Side-chain edits in a minibinder against a Sphingomonas PEPxxWA-CTERM protein

An arginine on a strand of the target presents its long, positively charged side chain to a site otherwise rich in serine, threonine and asparagine. The target is a PEPxxWA-CTERM sorting domain-containing protein from an unclassified Sphingomonas, and the binder is a helical minibinder of 84 residues. All structures and effects on binding are computed rather than measured, and reflect how a predictive model judges the interface.

Target sequence: MNRFAIAAALVTAAFSVSHAHAAETISVVSGTRGVTIASNGPVAQTFVATDALLTNFGFQFASSVSGTTTGTVTFSLLSGAGTTGTTLATQTVSVSGLTFRTGTTFFDVFTGSVGLVTGQTYTALLTGASSNLSLLFGPNSGQTADAYLPGFLIKNNTLDQACTNNAYCDANFRFTTAAAAGAVPEPASWGMMLLGFGMLGATLRYRRRKYDVAFGAITHNI

Starting binder sequence: MLSKEFEKAYKKEEKTIKKLAKKYDLEKPEEMDIYEAYLAFKDFKDLYEKAKAGEYEKNMEARMESAKKDMEHQIKLLKKFLAE

The predicted pose of the binder on its target:
């Protein structure tokens, strides 16, 4: 009896260590509309950190004109929602092979490692874009889905506009997060995280109905 | 509720879209800015027509205000395409 119990515990611990090291990627394809970045600035997407390090952030871009476009754009990671937060990282990138109004490729505008606080809101800001570079976004005209409930697209920040069909747009974007070095979640930790996210989601739905969406991309903190 | 502000915005920008349609094929434009302005107008028009018909949806006033502001911004960007 005791030898089997000890052996089961050791096997469980070893198994947990060998399986707890994956990076996580969130990908959002909200729609097929496009907005010229240079003429709709500032353009940004808010998001919620899912782990301790941001390693990749990308968008789907398209050409604003017929033909193929190459362009440049500057990414800035900002703390908090909106365009006035502290800059935590910045990177200027070139994107190429863009076609008019179409694109299924995510182009990374950030590759690196920058510390995040899990559960906190950040903003992926685009500035300095070439004149024919467009960001793909949604939802499409006549649709009401909110493809990324934790965040929203900012465009034309001086007008502080939300999307027209459900108060919130989202860019077509993706990001990858990873644990900090030496931090490896156990399988039980993954179960507790799923329970936590499930309870948060239910709380957000209840509070959204009751308190309006004035801060709709920002999660309930309390 | 259908305000006079929404009616004024619709009538103003309908005129602008009609001018644009004389110069460009709005169903197949070669410019993203033209196409997005046309789509933003259509989104506002659809909400406006629903409200005028008494087909009210949840959050209709907020949705119409957001759609109006987006339409007005996107059409403002078109000055270079409307100049003669």
């Amino acid at each position: 009896m005791n030898r089997f119990a000890i052996a089961a515990a050791l096997v469980t611990a070893a198994f947990s260590v060998s399986h707890a090291h994956a990076a996580e990627t969130i990908s959002v394809v909200s729609g097929t509309r496009g907005v010229t970045i240079a003429s709709n600035g500032p353009v940004a997407q808010t998001f919620v950190a899912t782990d301790a390090l941001l390693t990749n952030f990308g968008f789907q871009f398209a050409s604003s004109v017929s033909g193929t476009t190459t362009g440049t754009v500057t990414f800035s990671l900002l703390s908090g929602a909106g365009t006035t937060g502290t800059t935590l990282a910045t990177q200027t990138v070139s994107v190429s092979g863009l076609t008019f109004r179409t694109g299924t490729t995510f182009f990374d505008v950030f590759t690196g490692s920058v510390g995040l606080v899990t559960g906190q809101t950040y903003t992926a800001l685009l500035t300095g874009a070439s004149s024919n570079l467009s960001l793909l976004f949604g939802p499409n005209s006549g649709q009401t889905a909110d493809a990324y409930l934790p965040g929203f697209l900012i465009k034309n920040n001086t007008l502080d506009q939300a999307c027209t069909n459900n108060a919130y747009c989202d860019a077509n974007f993706r990001f990858t997060t990873a644990a900090a070095a030496g931090a490896v979640p156990e399988p039980a930790s993954w179960g507790m995280m799923l329970l936590g996210f499930g309870m948060l989601g239910a709380t957000l739905r209840y509070r959204r109905r009751k308190y309006d969406v004035a801060f709709g991309a920002i999660t309930h903190n309390i | 509720m259908l305000s006079k502000e929404f009616e004024k915005a619709y009538k103003k920008e309908e005129k602008t879209i009609k001018k644009l349609a004389k110069k460009y094929d709005l169903e197949k434009p070669e410019e993203m800015d033209i196409y997005e302005a046309y789509l933003a107008f259509k989104d506002f028009k659809d909400l406006y027509e629903k409200a005028k018909a008494g087909e009210y949806e949840k959050n209709m006033e907020a949705r119409m205000e957001s759609a109006k502001k987006d339409m007005e911004h996107q059409i403002k960007l078109l000055k270079k395409f409307l100049a003669e």

In the starting design, binder helix 2 and the loop before it meet that arginine, R33, along with target T36, S64, S66, R101 and S141. Binder helix 3 lies against target S39, N40 and the loop residues from K155 to N165. Each variant carries one binder edit and is compared with the current lead, which is initially the starting design.

E30F, in the loop before helix 2, lowers predicted affinity. The phenylalanine keeps the backbone hydrogen bond that the glutamate makes with target S66, but the binder shifts position. Binder P29 gains packing on target F100, while binder E36 leaves target F137 and binder D43 loses its salt bridge to target R33. The cost may lie in this wider rearrangement.

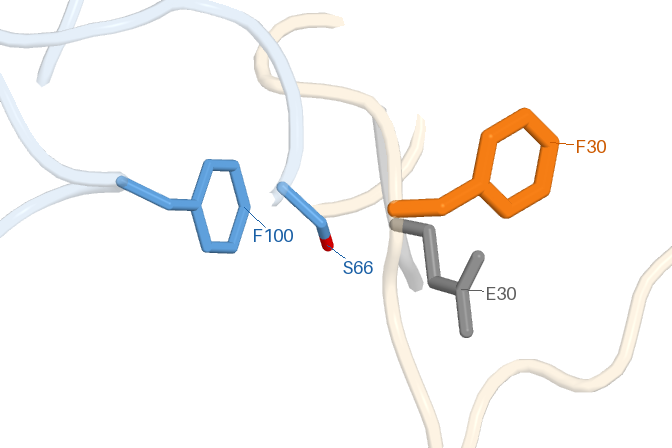
E30F is shown near target S66 and F100, with the old side chain in gray, the new one in orange and target residues in blue. Throughout, dashed lines are the polar contacts of just the one model drawn; the text goes by what most predictions agree on, which may be fewer bonds.

With D33Y, early in helix 2, predicted binding is weaker. The aspartate forms a hydrogen bond with target T36, whereas the tyrosine only grazes target T36 and S39. A short carboxylate seems better placed to meet the threonine hydroxyl, and new packing of binder E36 on target G34 does not compensate.

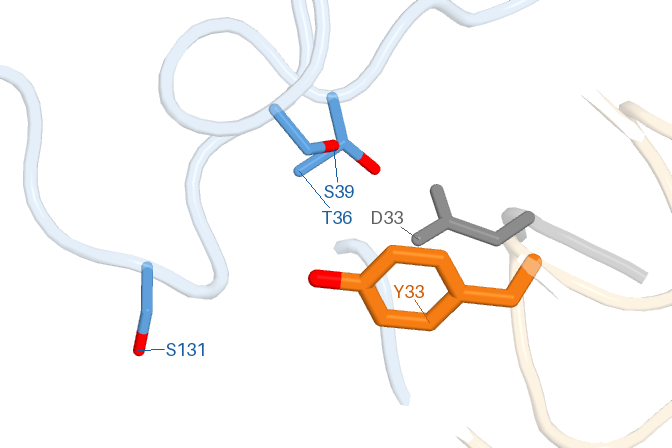
D33Y is shown with target T36, S39 and S131.

D33L, at the same position, is predicted to be severely damaging. Leucine is close to aspartate in size and branching, but its side chain cannot hydrogen-bond to target T36. The variant has no reliable bound arrangement, so the missing bond is only a plausible cause.

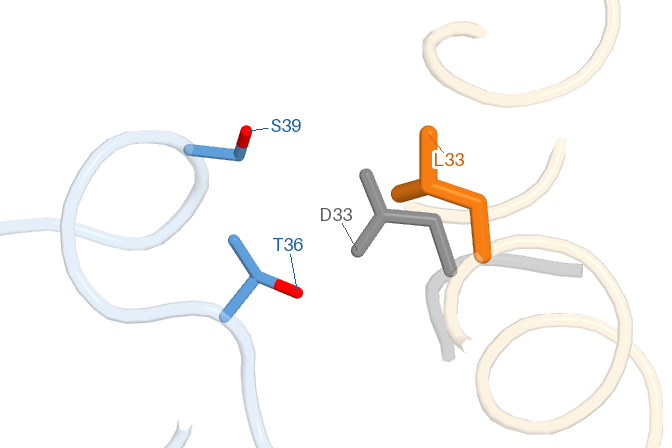
D33L is shown beside target T36 and S39.

D43T, farther along helix 2, sharply reduces predicted binding. The aspartate forms a salt bridge with target R33 and hydrogen bonds with target S141 and T164, while the threonine retains just a glancing contact with S141. A neutral, branched side chain apparently cannot replace the carboxylate that links these separate parts of the target.

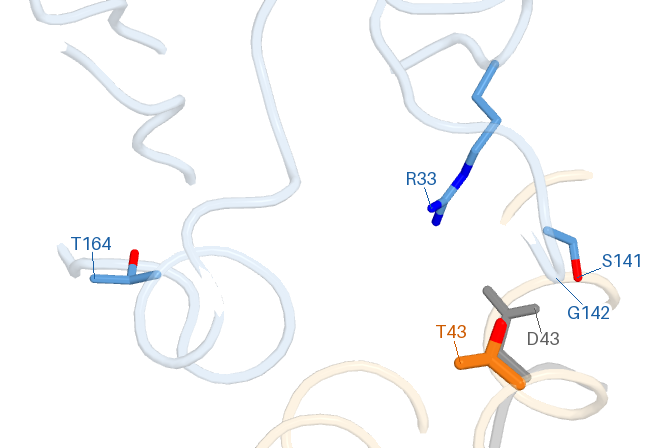
D43T is shown among target R33, S141, G142 and T164.

For E30R, in the loop before helix 2, predicted affinity is much lower. The glutamate pairs its backbone with that of target S66, but the arginine variant cannot be placed on the target with confidence. Reversing the charge may be unfavorable at a site containing target R33 and R101, although no contacts are available to confirm this.

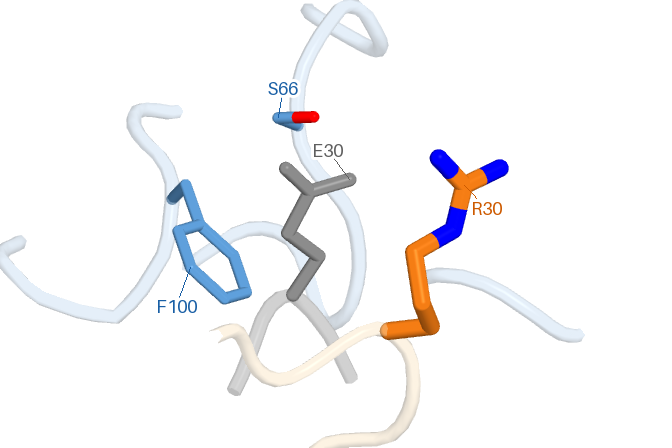
E30R is shown with target S66 and F100.

With L39Q, in helix 2, predicted binding is stronger. The leucine rests against target R33, whereas the glutamine lightly brushes target R33 and S141. Elsewhere, binder E30 adds a hydrogen bond and packing with target S66, and binder M32 reaches target F100. An amide may suit these polar surroundings better than a hydrocarbon, though the new contacts arise away from the edit. This variant becomes the current lead.

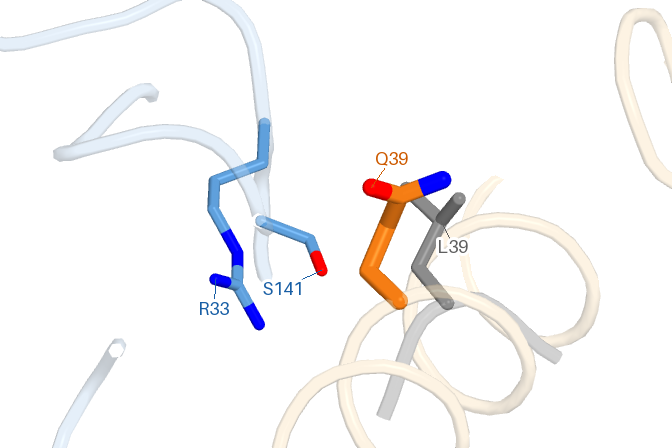
L39Q is shown beside target R33 and S141.

A83K, in the binder's C-terminal loop, leaves predicted binding essentially unchanged. Neither alanine nor lysine makes a lasting contact with the target, which probably explains why the added length and charge matter little. The edit is not carried forward.

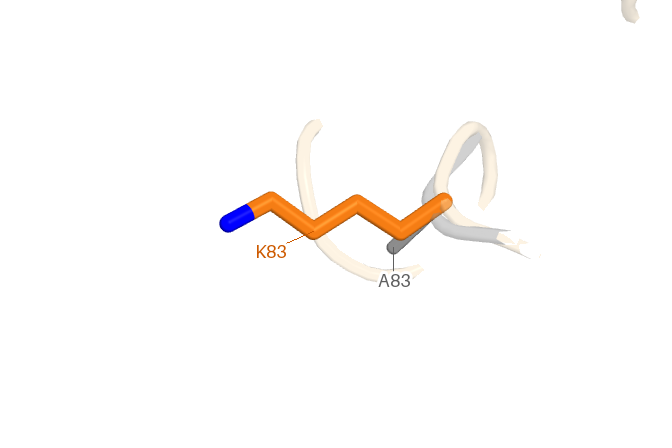
A83K is shown with no target residue close enough to be drawn.

With M32D, at the start of helix 2, the modelled interface deteriorates. The methionine nestles among target G34, S64, F100, R101 and S134. The aspartate keeps the backbone hydrogen bond to S64 and gains a hydrogen bond to S134, but no longer packs against R101 or S134. Binder E30 also loses a hydrogen bond to target S66. This spot appears to favor a long nonpolar side chain over a short charged one.

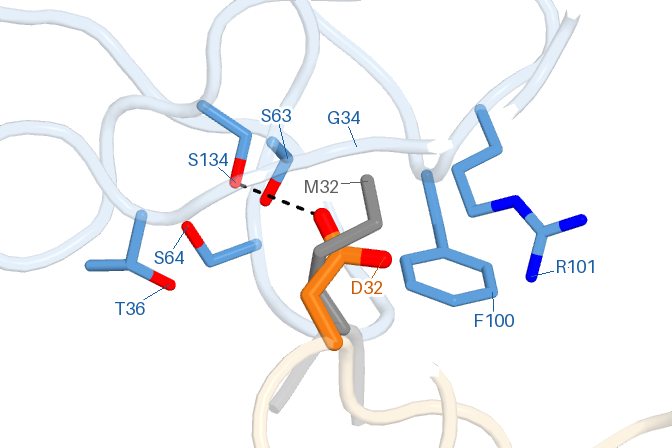
M32D is shown among target residues including G34, S64, F100, R101 and S134.

D33Q, in helix 2, reduces predicted binding. The hydrogen bond to target T36 disappears, and the glutamine finds no consistent partner. Binder Q39 gains packing on target R33, while binder E30 loses it on target S66. Taken with the tyrosine and leucine variants, this suggests that polarity alone is insufficient and that aspartate's short reach, its charge or both matter.

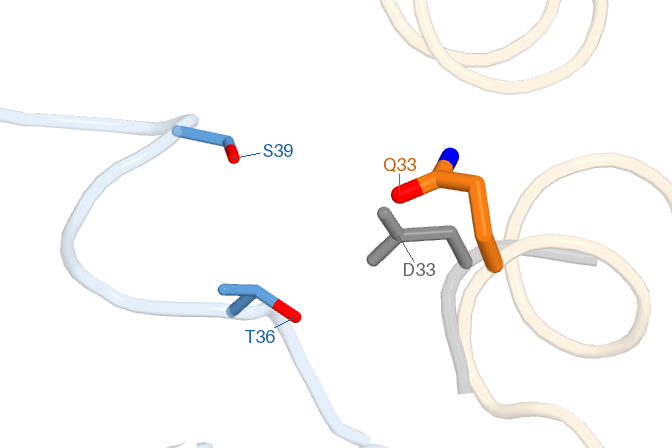
D33Q is shown near target T36 and S39.

E36K, in helix 2, makes predicted binding far weaker. The glutamate forms a salt bridge with target R33 and lies against target G34 and F137, whereas the lysine variant yields no trustworthy placement. Exchanging an attractive charge pair for two neighboring positive charges is a likely explanation.

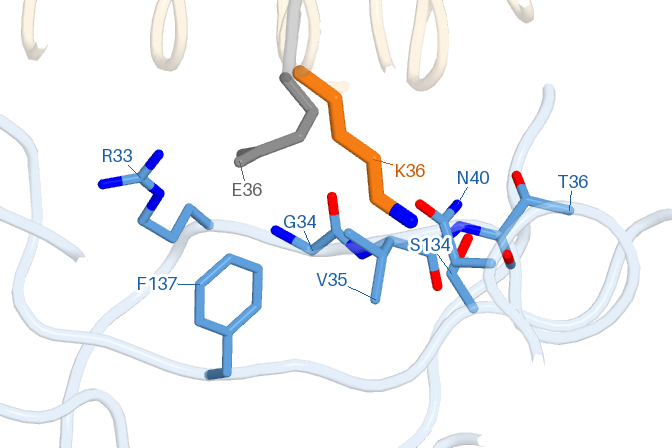
The E36K variant is laid onto the earlier design's pose, with target residues including R33, G34 and F137.

Q39N, in helix 2, is predicted to be tolerated, with no clear gain or loss. In place of glutamine's light contacts, the shorter asparagine packs against target R33 and hydrogen-bonds through its backbone to target S141. Binder D70 gains packing on target A162, while binder E30 and D43 lose some of theirs. Either amide seems acceptable, and the current lead keeps glutamine.

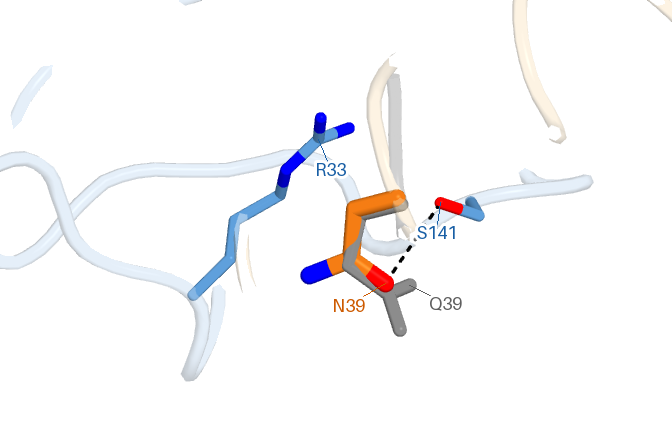
Q39N is shown with target R33 and S141.

Q39I, at the same position, greatly lowers predicted affinity. Isoleucine sits more closely against target R33 and S141 than glutamine does, but binder E30 loses a hydrogen bond and packing with target S66, and binder Y35 loses contact with target R33. Both amides thus fare better than leucine or isoleucine, suggesting that polarity matters more here than close packing.

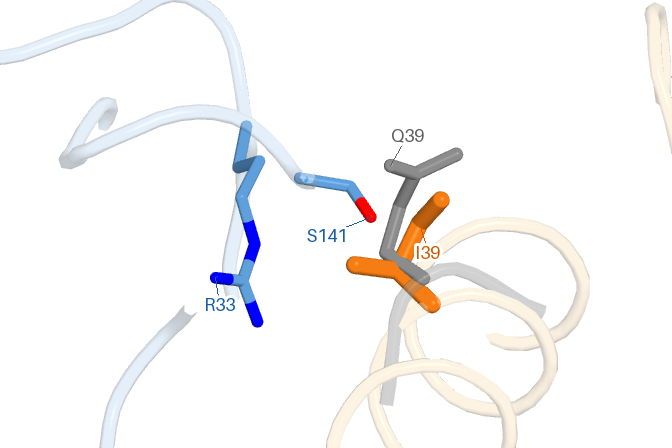
Q39I is shown next to target R33 and S141.

E30R, now made in the current lead carrying L39Q, weakens predicted binding. The glutamate engages target S66 through backbone pairing, further hydrogen bonding and packing. The arginine still hydrogen-bonds to S66 but gives up the rest, which suggests a looser hold by this binder loop. The charge reversal is unfavorable in both backgrounds.

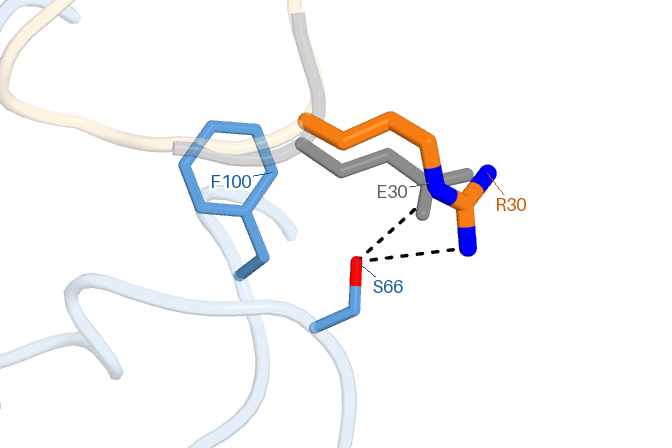
E30R is shown beside target S66 and F100.

With A67W, in helix 3, the modelled interface improves. In the current lead the alanine scarcely reaches target A162, whereas the tryptophan packs against target A162 and T164 and hydrogen-bonds to the A162 backbone. The indole's broad face and NH donor plausibly suit this loop. Binder Q39 and D43 gain hydrogen bonds to target S141 and G142, respectively, although binder E30 loses its hydrogen bonds to target S66. The variant, carrying L39Q and A67W, becomes the current lead.

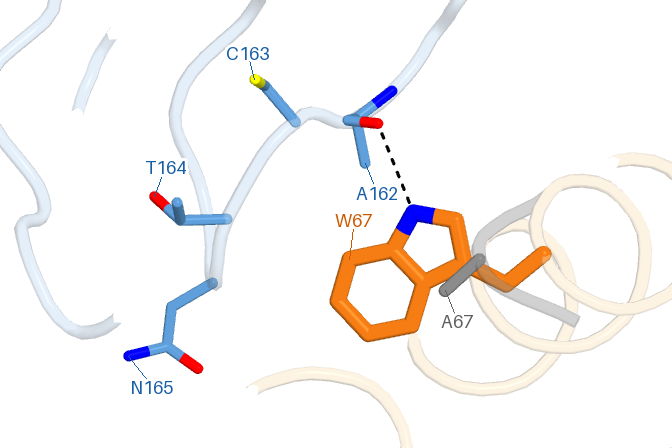
A67W is shown with target A162, C163, T164 and N165.

Y35I, in helix 2, is predicted to be highly damaging. The tyrosine both lies against target R101 and hydrogen-bonds to it. Isoleucine touches target F100 and R101 but makes no such bond, and packing is lost between binder E30 and target S66 and between binder M32 and target F100. The target arginine seems to prefer an aromatic ring bearing a hydroxyl, though this variant does not separate the two features.

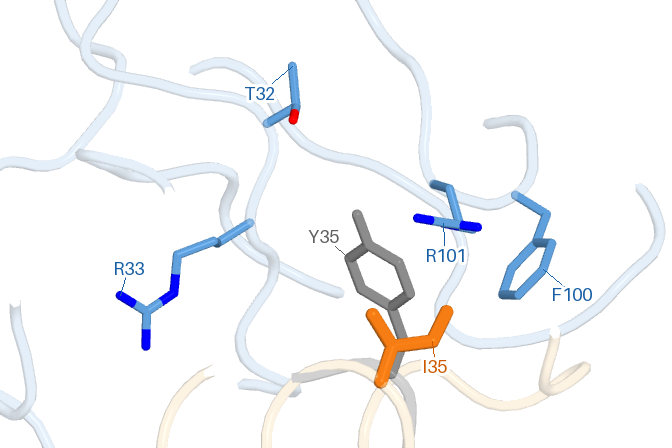
Y35I is shown among target T32, R33, F100 and R101.

For E36P, in helix 2, predicted binding is greatly reduced. The glutamate's salt bridge to target R33 cannot be made by proline, and no dependable complex emerges to show what becomes of the packing on target F137. Proline may also distort the helix, but what it shares with the lysine variant is the loss of the negative charge.

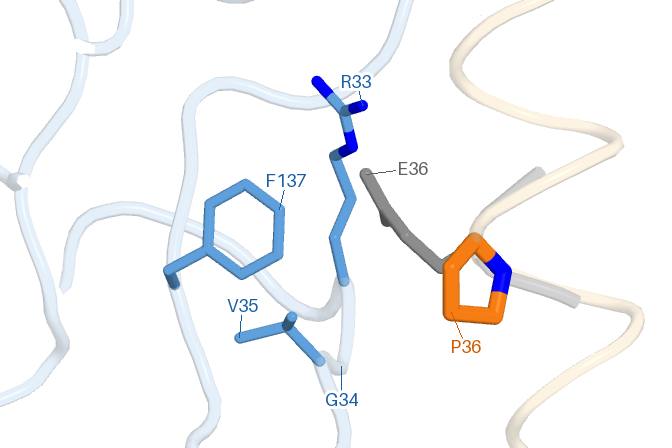
E36P is shown near target R33, G34, V35 and F137.

With E31K, in the loop before helix 2, predicted affinity is about the same. Both side chains merely skim target S64, V65 and F100, which may be why reversing this charge has little effect. Binder Y35 gains packing on target F100, and binder H73 loses a hydrogen bond to target N156. The edit is not retained.

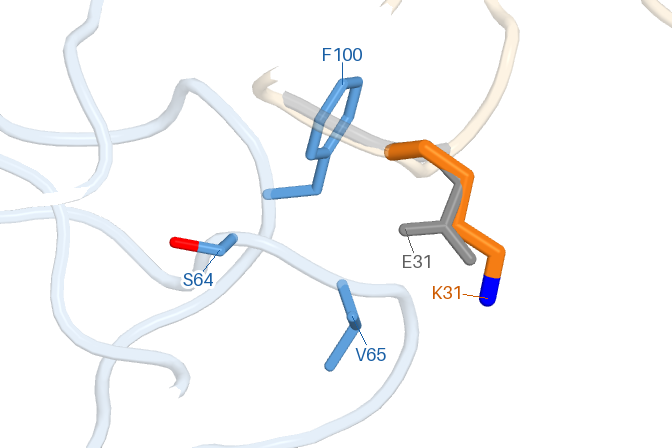
E31K is shown with target S64, V65 and F100.

The best design overall carries L39Q and A67W. Its predicted binding is far stronger than that of the starting design, and its interface is modelled with confidence.

Final binder sequence: MLSKEFEKAYKKEEKTIKKLAKKYDLEKPEEMDIYEAYQAFKDFKDLYEKAKAGEYEKNMEARMESWKKDMEHQIKLLKKFLAE

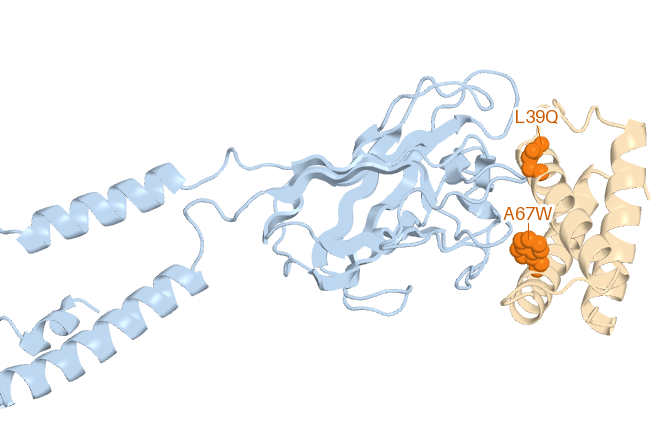
The whole final complex is shown with the target in pale blue, the binder in pale orange and the side chains changed by L39Q and A67W as orange spheres.

Against this target, the predictions favor a binder whose helix 2 places acidic side chains precisely: D33 at target T36, E36 at target R33, and D43 at target S141, G142 and T164. They also favor a long nonpolar side chain at binder M32, reaching target F100 and R101, and a tyrosine at binder position 35 that packs against and hydrogen-bonds to target R101. Binder position 39 does best with an amide, either glutamine or asparagine. On helix 3, tryptophan is preferred to alanine at position 67, where it covers target A162 and T164. Binder R63 and H73 also contact the target, but their preferences are untested.

The predictions argue against replacing the helix 2 carboxylates named above, even with neutral polar residues at binder positions 33 and 43. They also disfavor phenylalanine or arginine in place of binder E30, aspartate at position 32, isoleucine at position 35, and branched hydrocarbons at position 39. Binder positions 31 and 83, which make little or no contact, accept lysine without a predicted benefit.